The target is an Asp23/Gls24 family envelope stress response protein from Mycobacteriales, or possibly one domain of it. Its site comprises an exposed β-strand, a neighboring helix and nearby loops, including a proline-rich tail.

Target sequence: MTVDTPAPGDVSDRIAAAVRGVSGVADLHSGMFGEIGTYLPGRRVPGIRVAEGVAEVHISVVFGASIGDTAAAVRSAVGAQLPDVTTVNVIVEDVVPVQPPSRGTR

Starting binder, an 85-residue miniprotein: MSELIYVFEKTIDKGEDEGKLRIRIEMFRYDDGTVEFIIRRFMEVGNNSLEVRLRYRQKVDASDEELKELWEERKEWYLKLILNN

Predicted starting complex, target first:
């Protein structure tokens, strides 16, 4: 068995790369139970599901980034990869790292 | 188990073309002294949606008055976090 590079041209890989390249995205996110992803032979692309004209993208956003602007850019990047998709739903699962005031932790 | 001790809800009308922004922030207290914040922001425009679903836990050793103070400070902090547009 050779070490395989992922197959070129799988649409989920292109979407993942496009999403990870958006300013403000920390990473794709597999959901609360680790259940979100596109399953491929021998591997999984986390955080992306595409079915029936709908793309669902789960991400973590970098602290300080505009959540709305980041999500809009993600939607645009996904749409560029999937011209037949009519709906892109973005779910922000985390903001990383979160640094709230520490006053109540004493 | 857990007890919901504080909740904040708000709906912001973004106008006819933008839809409504729904916000809910909850603070739970667990028997072991853990506090959990659940923060949700949801909006639909046309066929598209953006949902924010954040969950943060910390262990605190705090009186009821200190928990109220923590809530007020953290509610404002999380609102700023999720309303940074």
């Amino acid at each position: 068995m050779t070490v395989d590079t992922p197959a070129p041209g799988d649409v989920s890989d292109r979407i993942a790369a496009a999403v990870r390249g958006v300013s403000g995205v920390a990473d794709l996110h597999s959901g609360m139970f680790g259940e979100i992803g596109t399953y491929l032979p021998g591997r999984r692309v986390p955080g992306i599901r595409v079915a029936e004209g709908v793309a669902e993208v789960h991400i973590s956003v970098v602290f300080g980034a505009s959540i709305g602007d980041t999500a809009a850019a993600v939607r645009s990047a996904v749409g560029a990869q999937l011209p037949d998709v009519t709906t892109v739903n973005v779910i922000v699962e985390d903001v990383v790292p979160v640094q709230p005031p520490s006053r109540g932790t004493r | 188990m857990s007890e919901l001790i504080y909740v904040f809800e708000k709906t912001i009308d973004k106008g006819e073309d933008e839809g409504k922004l729904r916000i809910r922030i909850e603070m739970f207290r667990y028997d072991d002294g853990t506090v959990e914040f659940i923060i949700r922001r949801f909006m639909e425009v046309g066929n598209n949606s953006l949902e924010v679903r954040l969950r943060y836990r910390q262990k605190v050793d705090a009186s009821d008055e200190e928990l109220k103070e923590l809530w007020e400070e953290r509610k404002e902090w999380y609102l700023k976090l999720i309303l940074n547009n």

The binder lays its fourth strand alongside target V90 to V92, while its helix faces the tail. All structures and substitution effects here come from computational prediction, not measurement. Each design modifies the baseline, the best sequence so far. Residues are the binder's unless marked as the target's.

## Design 1

Q: What do R53→L and L54→Q do in the fourth strand?

A: Predicted affinity falls sharply. L53 keeps the backbone hydrogen bond to target V92 but cannot form arginine's salt bridge with target E93. Q54 touches target V95, whereas leucine also packed against target D94. The pose shifts, and Y56, E73 and W77 lose contacts too. Neither substitution can be blamed alone.

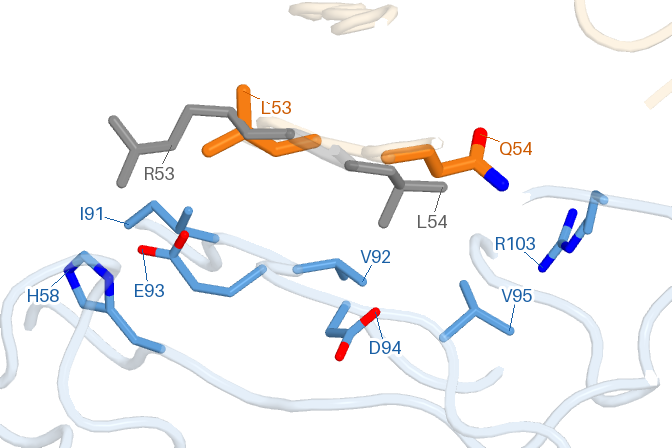
R53→L and L54→Q near target V92 to V95, with old side chains gray, new ones orange and target residues blue. Throughout, dashed lines are the polar contacts of just the one model drawn; the text follows the consensus of the predictions, so the two can differ.

## Design 2

Q: How do V45→I in the third strand and W77→F in the helix fare?

A: The pair is predicted to be beneficial and enters the baseline. I45 grazes target R75, where valine had no steady contact. F77 keeps tryptophan's contacts with target P100 and P101, trading target F63 and Q99 for V98. N48 also gains packing against target V88. The smaller ring may suit the tail, but the credit is shared.

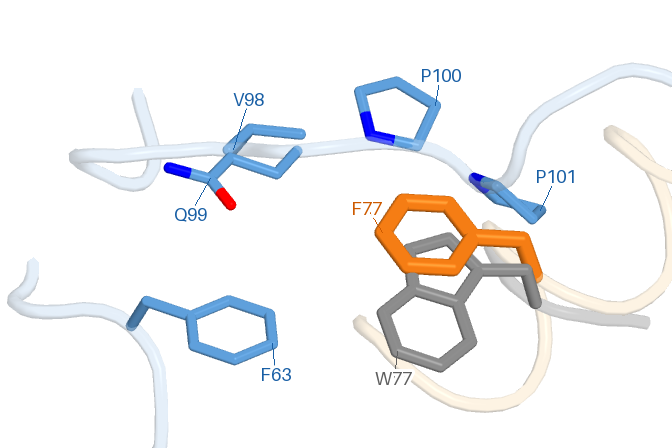
W77→F beside target F63 and V98 to P101.

## Design 3

Q: What follows from L50→M and E51→W in the paired strand?

A: The calculation strongly disfavors them. Leucine packed against target I67, A71 and V90, whereas methionine touches target A71 and A72. W51 preserves the backbone bonds to target V90 and V92 and adds packing on target I91. Poorer nesting between the target's helix and strand could be responsible, as could the bulky tryptophan.

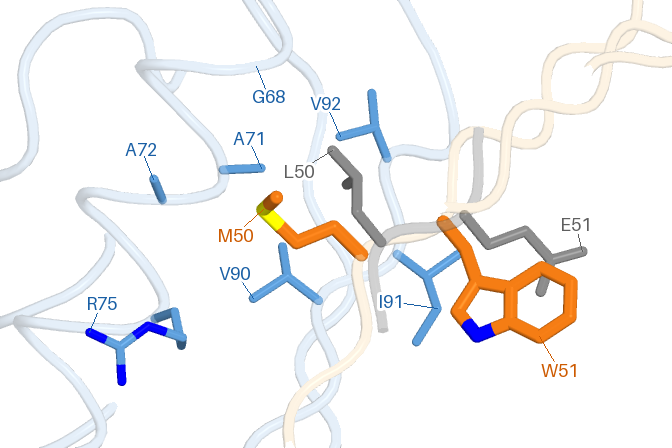
L50→M and E51→W near target A71, A72 and V90 to V92.

## Design 4

Q: What happens with R55→Q in the strand and L70→R in the helix?

A: Predicted affinity drops steeply. Q55 packs against target M32 as arginine did, but R70 loses leucine's contact with target R103, perhaps through charge repulsion. Elsewhere, L54, F77 and L81 gain contacts, while N48, R74 and F77 lose some. The substitutions' separate effects are unresolved.

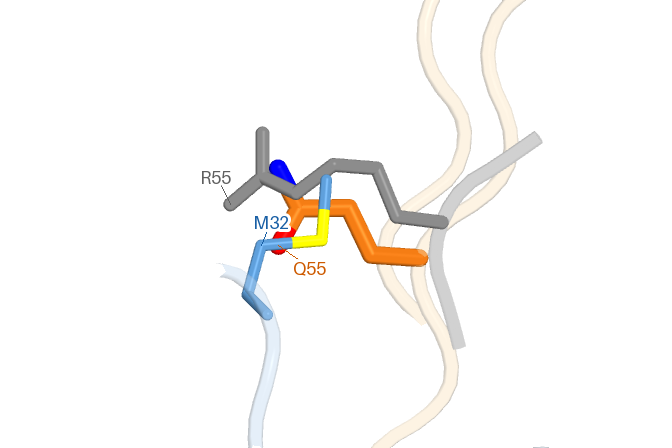
R55→Q beside target M32.

## Design 5

Q: What does R53→I do alone?

A: It is predicted to be strongly deleterious. Arginine supplied a backbone bond to target V92 and a salt bridge to target E93. With isoleucine, the binder cannot be placed reliably, so its contacts are unknown. Together with design 1, this suggests that a long, positive side chain suits the position better than a branched hydrophobic one.

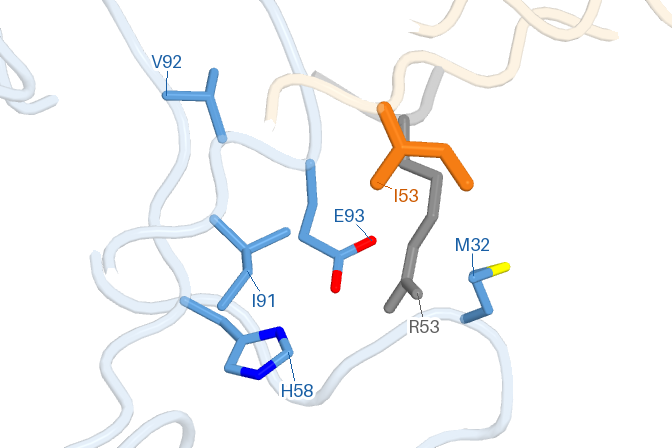
R53→I near target I91, V92 and E93.

## Design 6

Q: How does the smaller, polar side chain of L50→T fare?

A: Predicted affinity is essentially unchanged, and the baseline stays. Threonine keeps target A71 and gives up target I67 and V90, but it hydrogen-bonds to target R75, as does the S49 backbone. These bonds may offset the lost packing, along with lost contacts from N48 to target V88 and Y56 to target D94.

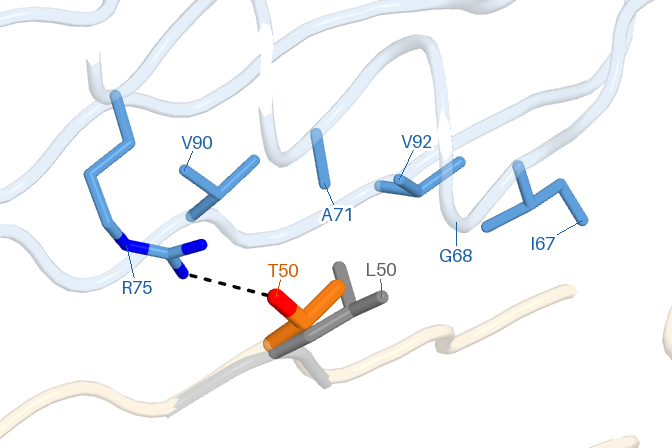
L50→T among target I67, A71, R75 and V90.

## Design 7

Q: What comes of adding a negative charge with Q58→E, late in the fourth strand?

A: Predicted affinity rises, and this becomes the baseline. Glutamine had no steady target contact, and glutamate only brushes target P100. Y56 gains a hydrogen bond to the target V95 backbone, while N85 loses one to target I67. The benefit may be indirect, through Y56, or reflect attraction to the tail's arginines, although no salt bridge appears.

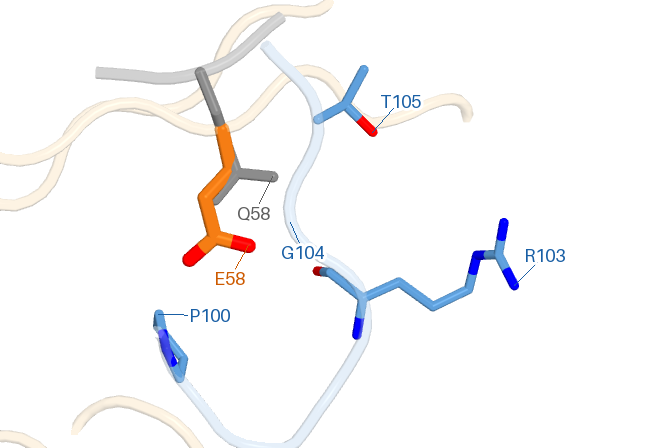
Q58→E near target P100, R103 and T105.

## Design 8

Q: What is the effect of K59→P at the next position?

A: It is predicted to be neutral and is not kept. Lysine only skimmed target T105, and proline makes no steady contact. Proline often disrupts strands, but this peripheral position seems to accommodate it.

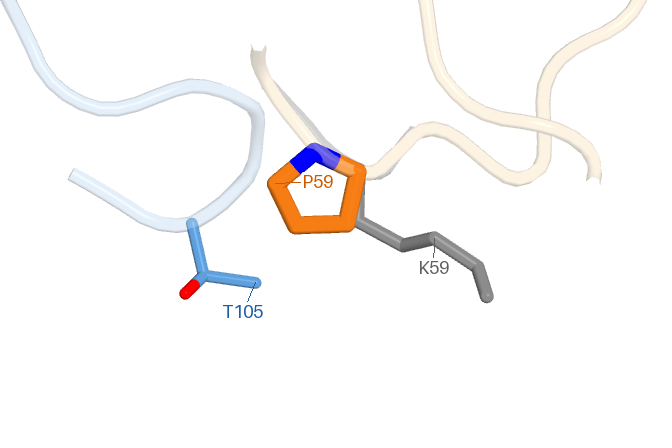
K59→P near target T105.

## Design 9

Q: How does R74→Y in the helix compare with the baseline?

A: The calculation disfavors it. Tyrosine keeps arginine's packing on target P100 and adds packing and a hydrogen bond to target P101, while V52 and N85 reach target I67. However, Y56 moves onto target P100, losing its hydrogen bonds to target D94 and V95 and its packing on target V98. That loss may outweigh the gains.

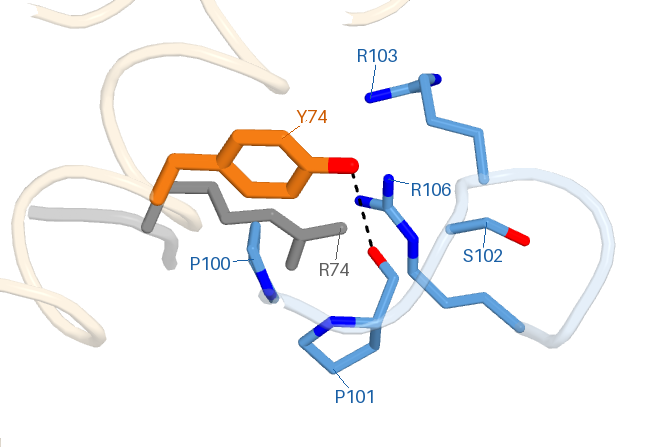
R74→Y beside target P100 to R103.

## Design 10

Q: What if the loop substitution S63→N accompanies R74→Y?

A: Predicted affinity falls. Neither serine nor asparagine at 63 steadily touches the target, and Y74 packs on target P100 as arginine did. Y56 and Y78 also settle against that proline, with Y56 again leaving target D94, V95 and V98. The recurrence suggests that Y56's placement matters.

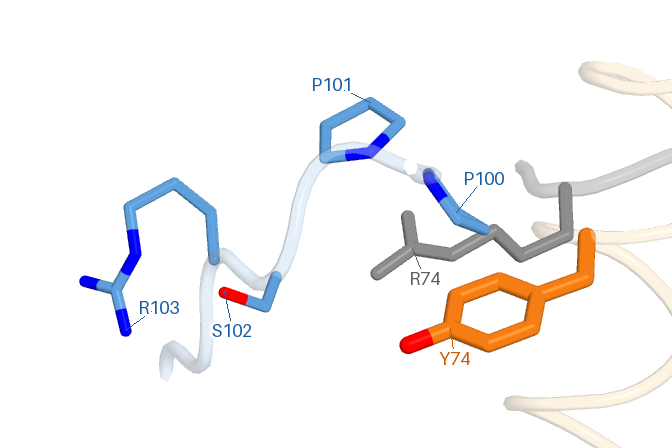
R74→Y near target P100 and P101.

## Design 11

Q: What results from L54→F in the strand and F77→Y in the helix?

A: The pair is predicted to be highly deleterious. F54 extends leucine's packing on target D94 and V95 to target V92 and E93, but V52 loses target V92. Y77 loses phenylalanine's hold on target V98, P100 and P101, and R74 slides from target P100 to P101. Crowding at 54 or the added hydroxyl at 77 might be responsible.

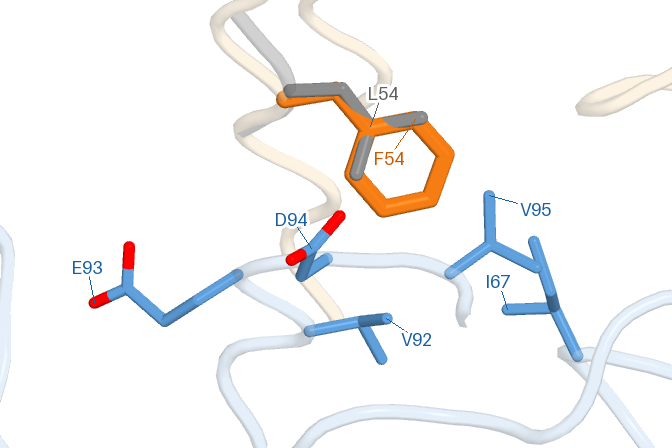
L54→F beside target V92 to V95.

## Design 12

Q: How do K59→P and R74→Y behave together?

A: The combination is predicted to be neutral, leaving the baseline in place. P59 gives up lysine's light touch on target T105. Y74 extends from target P100 to P101 and R103, hydrogen-bonding to the target P101 backbone. This time Y56 keeps its contacts, supporting the inference that its displacement made designs 9 and 10 worse. How proline might prevent that is unclear.

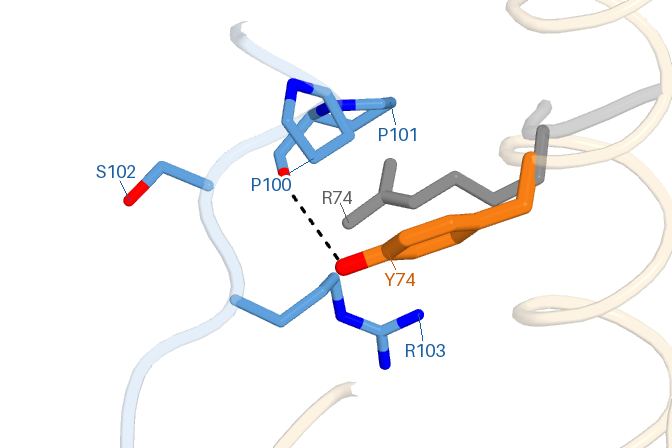
R74→Y alongside target P100, P101 and R103.

## Design 13

Q: What does replacing a ring with an aliphatic chain, F77→L, do?

A: Predicted affinity declines. Leucine keeps none of phenylalanine's packing on target V98, P100 and P101. Y56 loses its bonds to target D94 and V95, and R74 leaves target P100. Aromatic faces pack well against prolines, so the ring may help hold the tail in place.

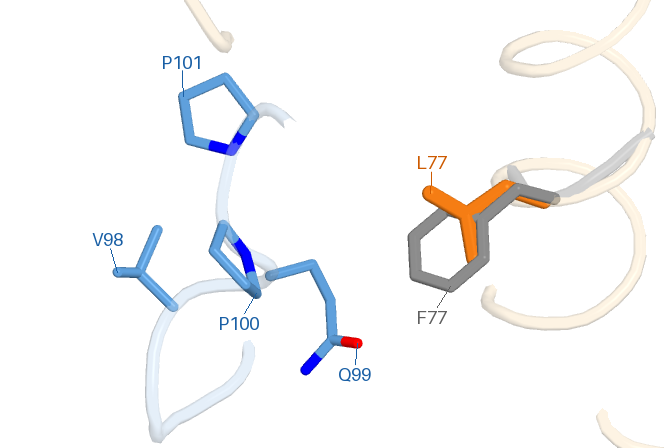
F77→L near target V98 to P101.

## Design 14

Q: What about E16→P in a binder loop?

A: The calculation registers no real change, and the baseline stands. Neither residue makes steady contact with the target, and loops often accommodate proline.

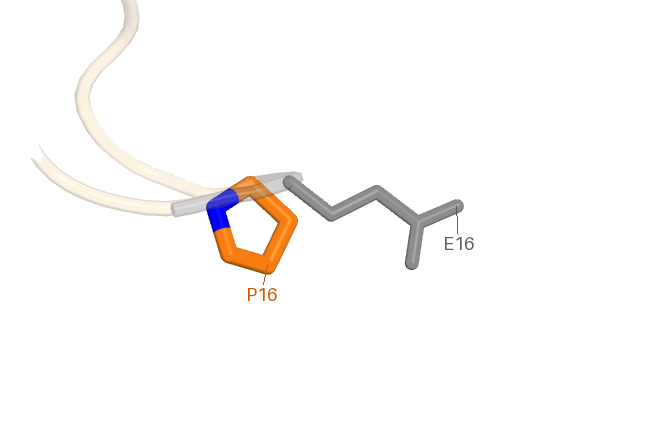
E16→P, with no target residue close enough to be drawn.

## Design 15

Q: How does the β-branched alternative F77→I fare?

A: It is disfavored by the calculation. Like leucine, isoleucine lacks the ring's contacts with target V98, P100 and P101, and Y56 loses the same hydrogen bonds. Hydrophobicity alone appears insufficient here.

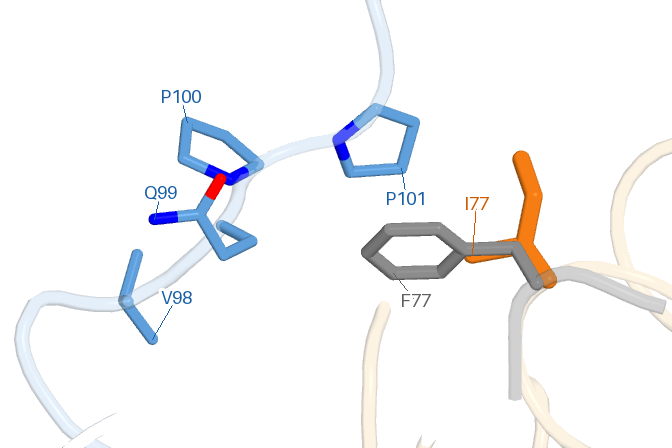
F77→I near target V98 to P101.

## Design 16

Q: What happens with N48→L at the start of the fourth strand?

A: Predicted affinity plunges. Asparagine packed on target R75 and V88 and hydrogen-bonded to the target V88 backbone. Leucine packs on target R75 and V90, but its side chain cannot hydrogen-bond. S49 also loses its bonds to target N89, suggesting that the amide secures this end of the strand pairing.

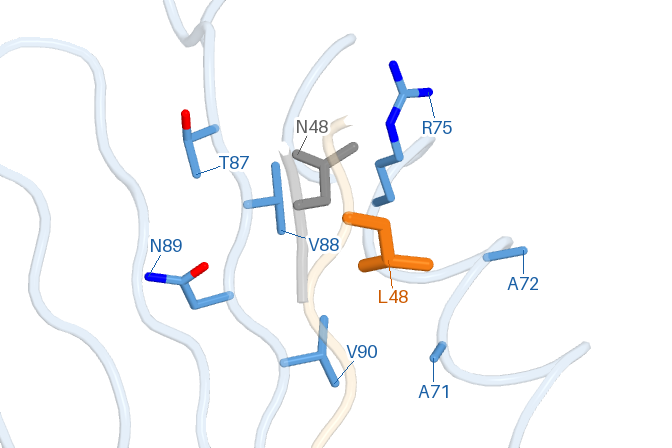
N48→L near target R75 and V88 to V90.

## What the target wants

The best overall is design 7, carrying V45→I, W77→F and Q58→E. Its interface is modelled confidently, and its predicted affinity is far above the starting binder's.

Final binder: MSELIYVFEKTIDKGEDEGKLRIRIEMFRYDDGTVEFIIRRFMEIGNNSLEVRLRYREKVDASDEELKELWEERKEFYLKLILNN

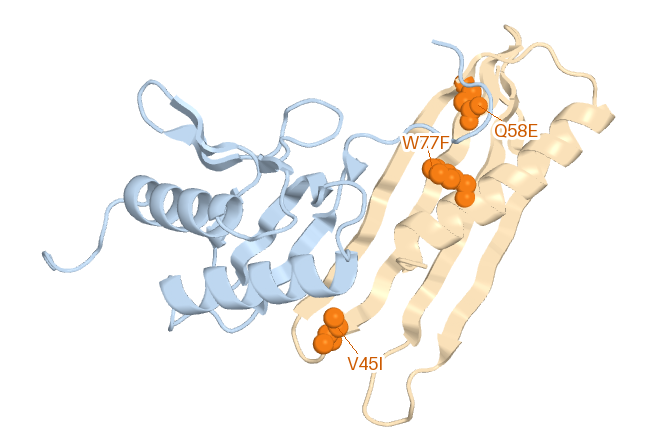
The final complex, with the target pale blue, the binder pale orange and side chains that differ from the start as orange spheres.

The predictions favor a strand that pairs with target V90 and V92 through the backbones of S49, E51 and R53. At one end, they favor asparagine at 48, bonded to target V88. At the other, they favor Y56 bonded to target D94 and V95, with glutamate nearby at 58. Between them, V52 and L54 provide compact hydrophobic packing, and position 50 accepts leucine or threonine. Arginine is preferred at 53, although its salt bridge is not seen in the final model.

On the helix, the calculation favors phenylalanine at 77 against target V98, P100 and P101, with R74 beside it and L81 packing on target F63 and V95. Tyrosine at 74 at best breaks even, while positions 16 and 59 tolerate proline.

The predictions argue against branched aliphatic side chains at 48, 53 and 77. Larger side chains at 51 and 54, tyrosine at 77 and arginine at 70 are also suspect, though each appears only alongside another substitution. Extra contacts are not favored when they come at the expense of the existing hydrogen bonds and tail packing.